The target is an ankyrin domain protein from Campylobacter. Its binding site is a mostly helical surface that mixes charged side chains with threonine, leucine and tyrosine, and the binder is a nanobody.

Target sequence: MRKILVIGAVFTLLFAGCGAKNRTIRNAIKDNNTTVLDERITPENINRYVAKGMTPLMFAIRNGANLDTIKDLVSKGADVNQANRKLHDPIYYSVIYDRLDVLKYLVSVGATSKISLQHLKDIAGKKGFLDVQTYLETLKF

Starting nanobody sequence: QLQLVESGGGLVQAGGSMRLSCAASRNVVLKFMGWHRQAPGKQRELVAKIVDGTPDYADSVKGRFTISRDNTKNTVYLQMNSLKVEDTAVYYCAAVDSSTAKVYWGQGTQVTVSS

The two are predicted to dock like this:
């Protein structure tokens, strides 16, 4: 009973600390609040998941963060090539969420994708993302 | 800023031919020039492109359509031969600026193929 209670308390404190930091980071991204990101993002957490299967950079792309917030995360050490278990990376997120501005930026800083260029084009085409689809036609990964 | 000015289009009998033109309004370096089309009730689809001088085509138009580009005029052409009723669509010129990667669209021109 004492060992279980002590272990449980330590687990609860660790999860509560991680959960609160992740919620603060997620909210700061949604609000484009780089002041809070400066406070909360560290080299240790910049590439950890803040939501299921999403780093801060992936979460920002999915949730419509402005390009300045995206660039801020990259300046803080966000890995532009990190893929999750589904092999989804920041380029994939920029295509599936119709973020041509982010896609162009990622390519300009040397990002690549685990998803083939042809598959990305097919996704953009099926979703009707005409500008993204047309831009992808200019690339070679 | 940059404008794509399309010309050509109109009504043609099945089996006929038509040529579309699209000129860029300024002399800028364009990495991509190409044509999309949108048939009634369908999504816009890529028809033909030139990227770094290399033409490519959708399967549905291979052997019938020819894309060419005059770099001195920053103009792309689409020669459409052996036209089918299924080719009836609004055809849109598209271009991508090499330096900024900005995507530009023409106004669209109607092509109608009657049986």
């Amino acid at each position: 009973m004492r060992k279980i209670l002590v272990i449980g308390a330590v687990f609860t404190l660790l999860f509560a600390g991680c959960g609160a930091k992740n919620r603060t980071i997620r909210n700061a991204i949604k609000d484009n609040n780089t002041t809070v990101l400066d406070e909360r993002i560290t080299p240790e957490n910049i590439n950890r998941y803040v939501a299921k299967g999403m780093t801060p950079l992936m979460f920002a792309i999915r949730n419509g963060a402005n390009l300045d917030t995206i660039k801020d995360l990259v300046s803080k050490g966000a890995d532009v090539n990190q893929a999750n278990r589904k092999l989804h990376d920041p380029i994939y997120y920029s295509v599936i969420y119709d973020r041509l501005d982010v896609l162009k930026y990622l390519v300009s800083v040397g990002a690549t994708s685990k998803i083939s260029l042809q598959h990305l084009k097919d996704i953009a085409g099926k979703k009707g993302f005409l500008d993204v689809q047309t831009y992808l036609e200019t690339l070679k990964f | 800023q940059l404008q794509l000015v399309e010309s050509g289009g109109g009504l043609v009998q099945a089996g006929g031919s038509m040529r579309l033109s699209c000129a860029a309004s300024r002399n800028v370096v364009l990495k991509f020039m190409g044509w999309h089309r949108q048939a009634p009730g369908k999504q816009r689809e890529l028809v033909a492109k030139i990227v770094d001088g290399t033409p490519d085509y959708a399967d549905s138009v291979k052997g019938r359509f020819t894309i060419s580009r005059d770099n001195t005029k920053n103009t792309v052409y689409l020669q459409m031969n052996s036209l089918k009723v299924e080719d009836t669509a609004v055809y849109y010129c598209a271009a991508v600026d090499s330096s900024t990667a900005k995507v530009y669209w023409g106004q669209g021109t109607q092509v109608t193929v009657s049986s």

All structures and binding changes here are computed, not measured. Residues are numbered sequentially along each chain, not by an antibody scheme. Each candidate makes one edit to the baseline, the best nanobody so far.

What happens with histidine in place of Val51? This CDR2 valine lightly touches the target's Glu137 and Thr138. The candidate ranks lower than the starting design, and valine stays. Its position on the target is uncertain, but a polar ring may suit this spot less well than a small nonpolar group.

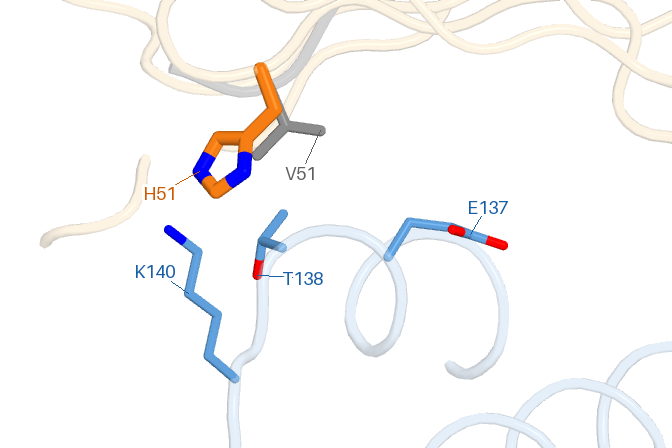
Histidine (orange) in place of Val51 (gray), overlaid on the baseline's pose, with target Glu137, Thr138 and Lys140 in blue. In every panel, a dashed line is a polar contact in that particular model; the discussion ignores those that don't recur across predictions.

How does glutamine in place of Lys102 fare? The lysine, in CDR3, just grazes the target's Lys104. The edit is predicted to improve binding and enters the baseline. Glutamine makes equally light contact, so the benefit probably comes from removing a positive charge beside another positive charge.

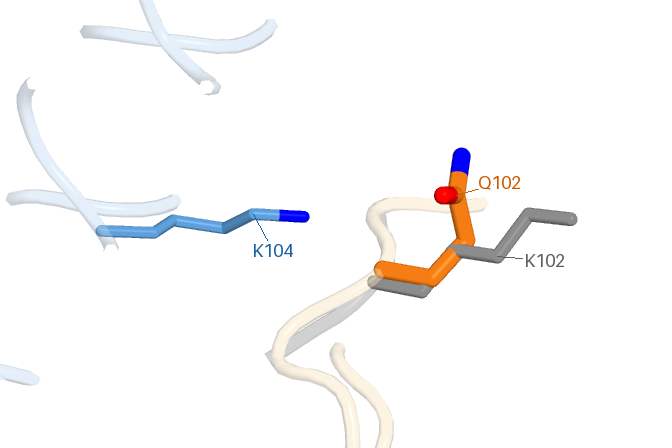
Glutamine in place of Lys102, with target Lys104.

What does alanine in place of Phe32 do? This CDR1 ring rests against the target's Thr134, Glu137 and Thr138. The candidate comes out far behind in the prediction and is set aside. No reliable bound arrangement emerges, plausibly because a methyl group cannot cover the surface that the ring does.

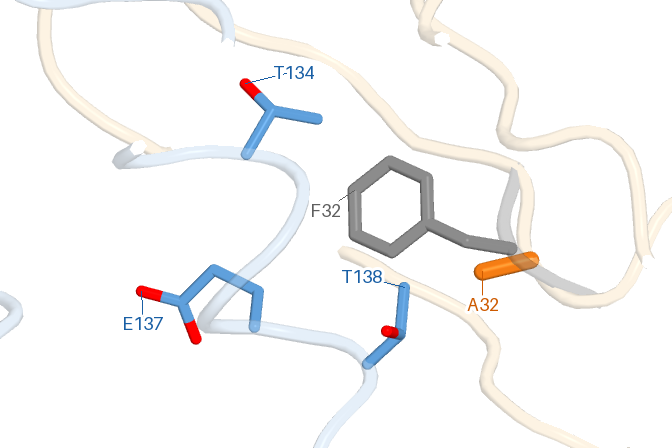
Alanine in place of Phe32, overlaid on the baseline's pose, with target Thr134, Glu137 and Thr138.

What about lysine in place of Phe32? The ring's contacts include the target's acidic Glu137 and the two threonines. This candidate is predicted to bind much more weakly, so phenylalanine remains. Lysine could in principle pair with the glutamate, but no dependable structure supports that, and a flexible charged chain is probably a poor substitute for a flat nonpolar face.

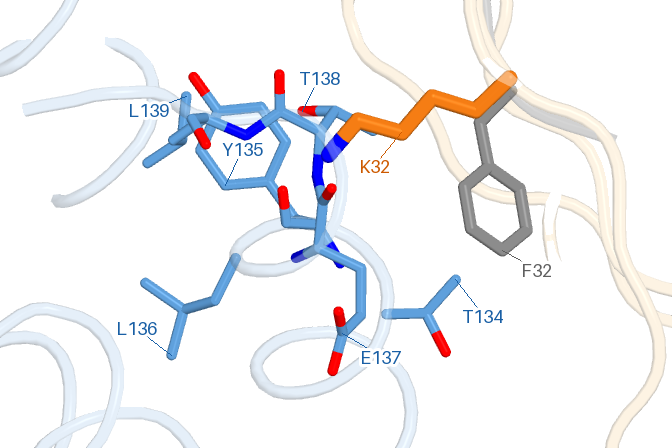
Lysine in place of Phe32, overlaid on the baseline's pose, with target residues Thr134 through Leu139.

Where does asparagine in place of Val103 rank? The valine sits in CDR3, against the target's Asp131 and Thr134. The candidate ranks far lower and is dropped. Its contacts are uncertain, but although both target neighbours are polar, the valine's close fit may matter more than an opportunity for hydrogen bonds.

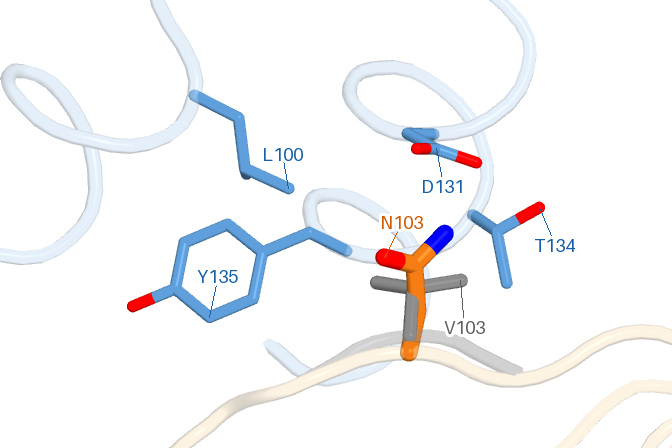
Asparagine in place of Val103, overlaid on the baseline's pose, with target Leu100, Asp131, Thr134 and Tyr135.

What is the effect of arginine in place of Lys49? This CDR2 lysine lies against the target's Glu137 and forms a salt bridge with it, close to the target's Lys121. The edit is predicted to be very damaging, and lysine is kept. The modelled complex is too uncertain to show why. Since the charge is unchanged, arginine's broader tip may fit poorly or come too near the target's positive Lys121.

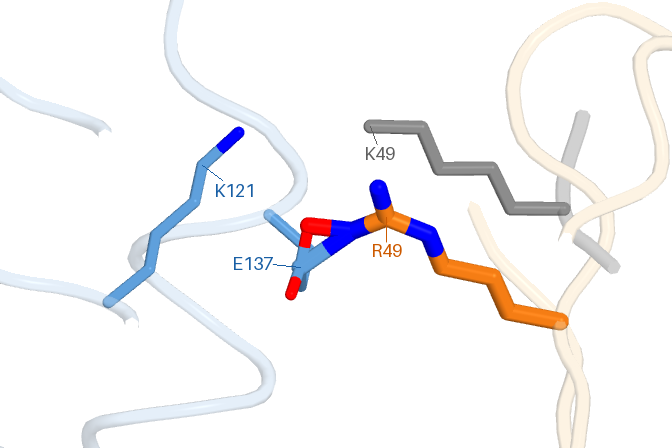
Arginine in place of Lys49, with target Lys121 and Glu137.

How does phenylalanine in place of Val103 compare? The side chain lying against the target's Asp131 and Thr134 stays nonpolar but grows. The candidate falls far behind the baseline in the prediction. It cannot be placed with confidence, perhaps because the ring needs more room than the target's helix leaves.

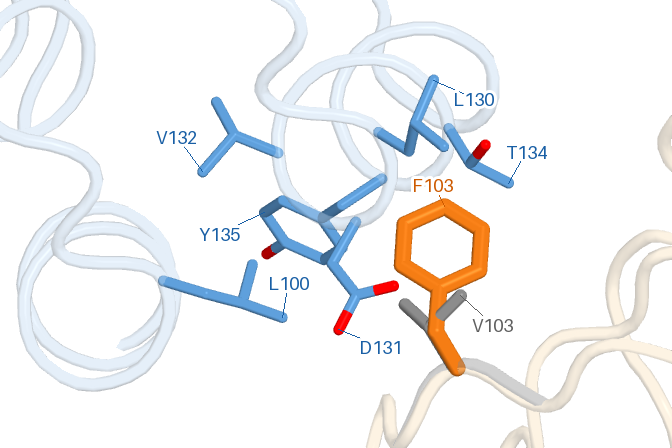
Phenylalanine in place of Val103, overlaid on the baseline's pose, with target Leu100, Leu130, Asp131, Val132, Thr134 and Tyr135.

And serine in place of Val103? Here a small polar side chain replaces the branched one that meets the target's Asp131 and Thr134. The edit is predicted to impair binding severely and is not kept. No trustworthy contacts can be read, but a hydroxyl probably cannot make up for the lost packing.

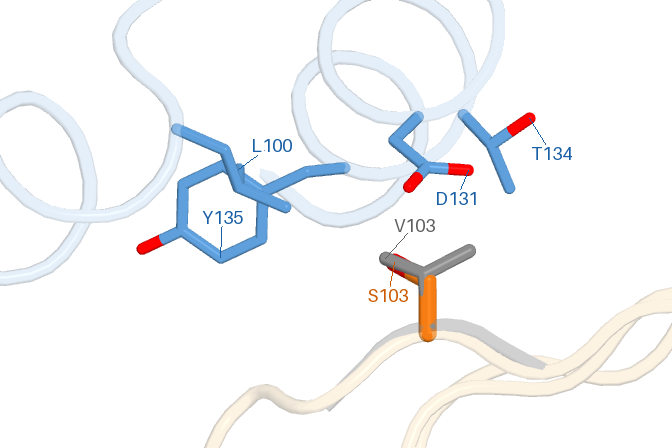
Serine in place of Val103, overlaid on the baseline's pose, with target Leu100, Asp131, Thr134 and Tyr135.

What follows from alanine in place of Val103? This trims the side chain touching the target's Asp131 and Thr134 without adding polarity. The candidate ranks much lower, leaving the baseline unchanged. Its placement is unresolved, though the result suggests that being nonpolar is not enough and that valine's volume matters.

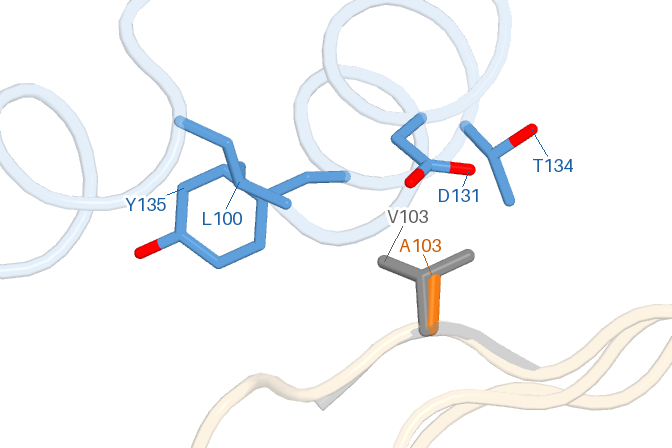
Alanine in place of Val103, overlaid on the baseline's pose, with target Leu100, Asp131, Thr134 and Tyr135.

How does the design respond to tyrosine in place of Val103? A ring bearing a hydroxyl takes the valine's spot beside the target's Asp131 and Thr134. The candidate is predicted to bind far more weakly and is discarded. There is no convincing model of the complex, but as with phenylalanine, crowding is a likely cause.

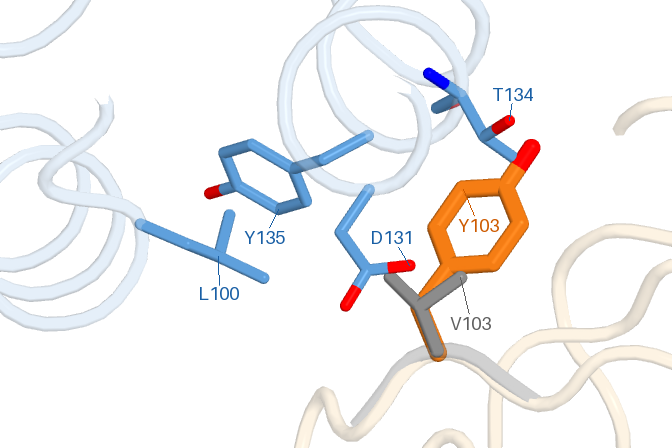
Tyrosine in place of Val103, overlaid on the baseline's pose, with target Leu100, Asp131, Thr134 and Tyr135.

What comes of tryptophan in place of Val51? The valine only brushes the target's Glu137 and Thr138, and tryptophan has much more surface. The candidate comes out far behind in the prediction, so valine stays. New contacts cannot be established, and the large ring may simply obstruct the nanobody's approach.

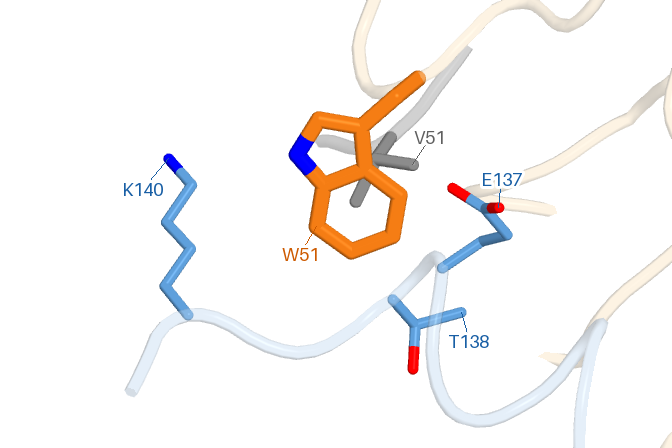
Tryptophan in place of Val51, with target Glu137, Thr138 and Lys140.

What about asparagine in place of Val51? It is close in size to the valine that skims the target's Glu137 and Thr138. The edit is predicted to impair binding and is left out. The bound geometry is again doubtful, but together with histidine and tryptophan, this suggests that both polarity and bulk carry a cost here.

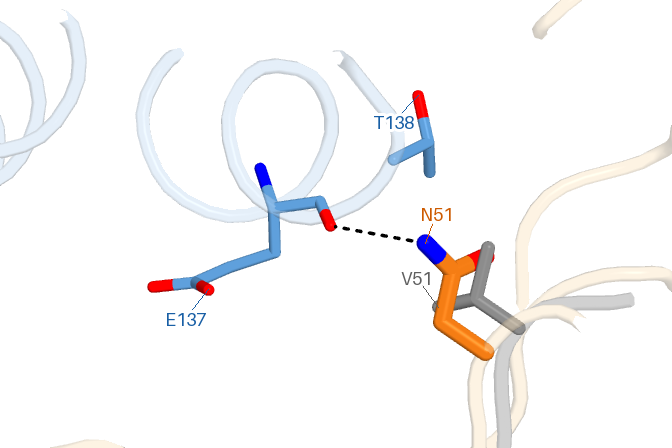
Asparagine in place of Val51, with target Glu137 and Thr138.

What does glycine in place of Ala101 do? This CDR3 alanine nestles against the target's Lys104 and Tyr135. The candidate ranks higher and becomes the baseline. Glycine has only glancing contact with the target's Leu100, Lys104 and Tyr135, while the nanobody's Val96 gains packing against the target's Thr134. Losing the methyl group, or gaining backbone freedom, may let the loop settle more favorably.

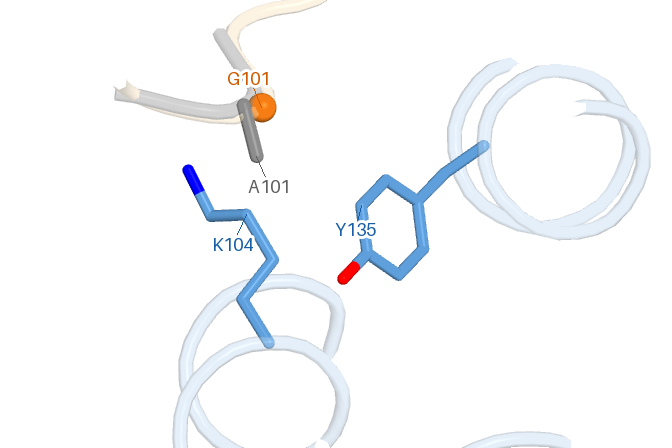
Glycine in place of Ala101, with target Lys104 and Tyr135.

How does aspartate in place of Gln102 fare? The baseline's glutamine scarcely reaches the target's Lys104. The edit is predicted to be advantageous and is carried forward with the nanobody's Gly101. Aspartate forms a salt bridge with that lysine. Charge is the likely explanation, since the ranking rises as this position goes from positive to neutral to negative.

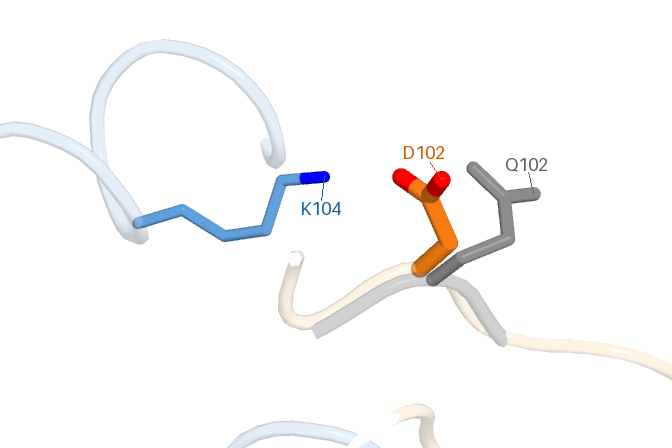
Aspartate in place of Gln102, with target Lys104.

What happens with proline in place of Lys31? This CDR1 lysine leans on the target's Thr138 and makes a hydrogen bond to its backbone. The candidate is predicted to bind more weakly, so lysine is retained. Proline keeps only a faint contact with that threonine, and the loss of the hydrogen bond and packing probably accounts for the drop.

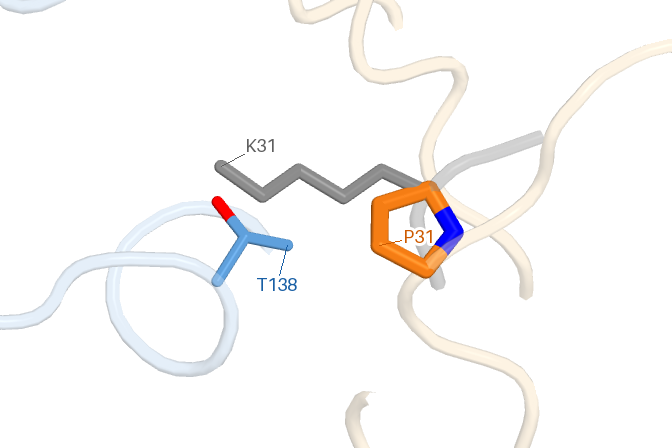
Proline in place of Lys31, with target Thr138.

Where does arginine in place of Val103 rank? It puts a positive charge where valine meets the target's Thr134 and negatively charged Asp131. The candidate ranks far lower than the baseline and is not adopted. Its structure is too uncertain to establish a salt bridge, and the long side chain probably fits poorly in a space suited to valine.

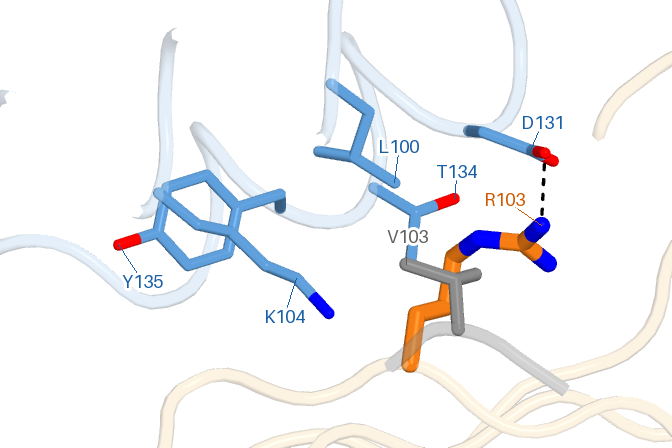
Arginine in place of Val103, with target Leu100, Lys104, Asp131, Thr134 and Tyr135.

What is the effect of glutamine in place of Phe32? A neutral amide replaces the ring spanning the target's Thr134, Glu137 and Thr138. The edit is predicted to be highly damaging, and phenylalanine stays. The nanobody finds no well-defined position, and as with alanine and lysine, the likely cause is the loss of the ring's broad contact.

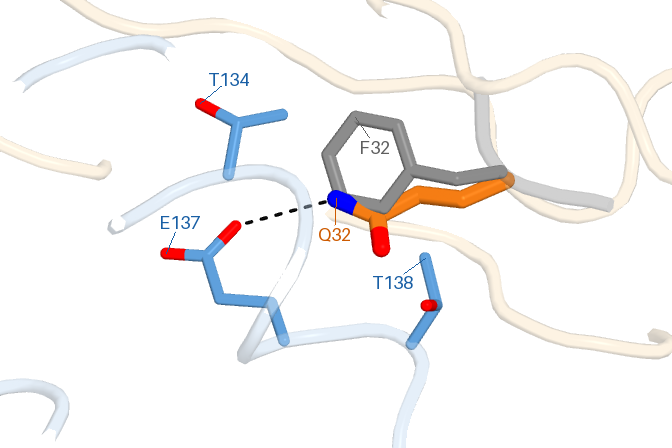
Glutamine in place of Phe32, with target Thr134, Glu137 and Thr138.

The best design overall has glycine in place of Ala101 and aspartate in place of Lys102. It ranks far higher than the start, and its interface is predicted with moderate confidence.

Final nanobody sequence: QLQLVESGGGLVQAGGSMRLSCAASRNVVLKFMGWHRQAPGKQRELVAKIVDGTPDYADSVKGRFTISRDNTKNTVYLQMNSLKVEDTAVYYCAAVDSSTGDVYWGQGTQVTVSS

In this model, the backbone of the nanobody's Thr100 also forms a hydrogen bond to the target's Lys104. The starting hydrogen bond between the nanobody's His36 and the target's Thr134 no longer appears.

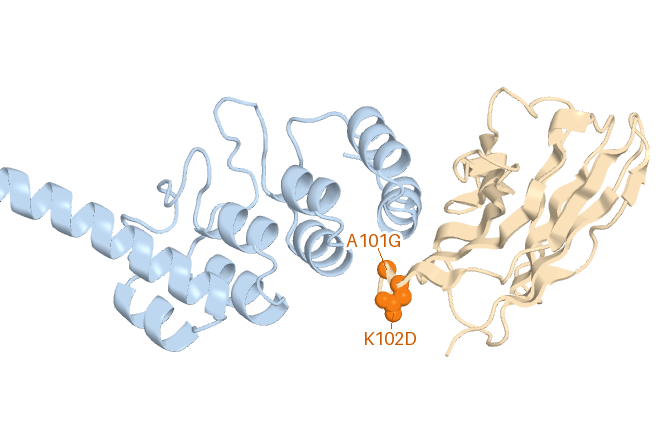
The whole final complex, with the target pale blue, the nanobody pale orange and the side chains that differ from the start as orange spheres.

What, then, does this target want from a binder? The predictions favor closely fitted nonpolar side chains: the nanobody's Phe32 across the target's Thr134, Glu137 and Thr138, and its Val103 against the target's Asp131 and Thr134. Around these they favor complementary charges, with the nanobody's Lys49 facing the target's Glu137 and its Asp102 facing the target's Lys104. They also prefer glycine at nanobody position 101, a compact valine at 51 and a hydrogen-bonding lysine at 31.

Other modelled contacts are untested by edits. The nanobody's Val96 lies against the target's Thr134, Tyr135 and Thr138. In the framework, Arg44 and Trp105 meet the target's Leu130, Trp105 makes a hydrogen bond to the target's Asp131, and Leu46 rests on the target's Glu137.

On the nanobody, the predictions argue against giving up the ring at 32, making 103 smaller, larger or polar, and adding bulk or polarity at 51. They also disfavor proline at 31, lysine at 102, and arginine at 49, even though it preserves the charge.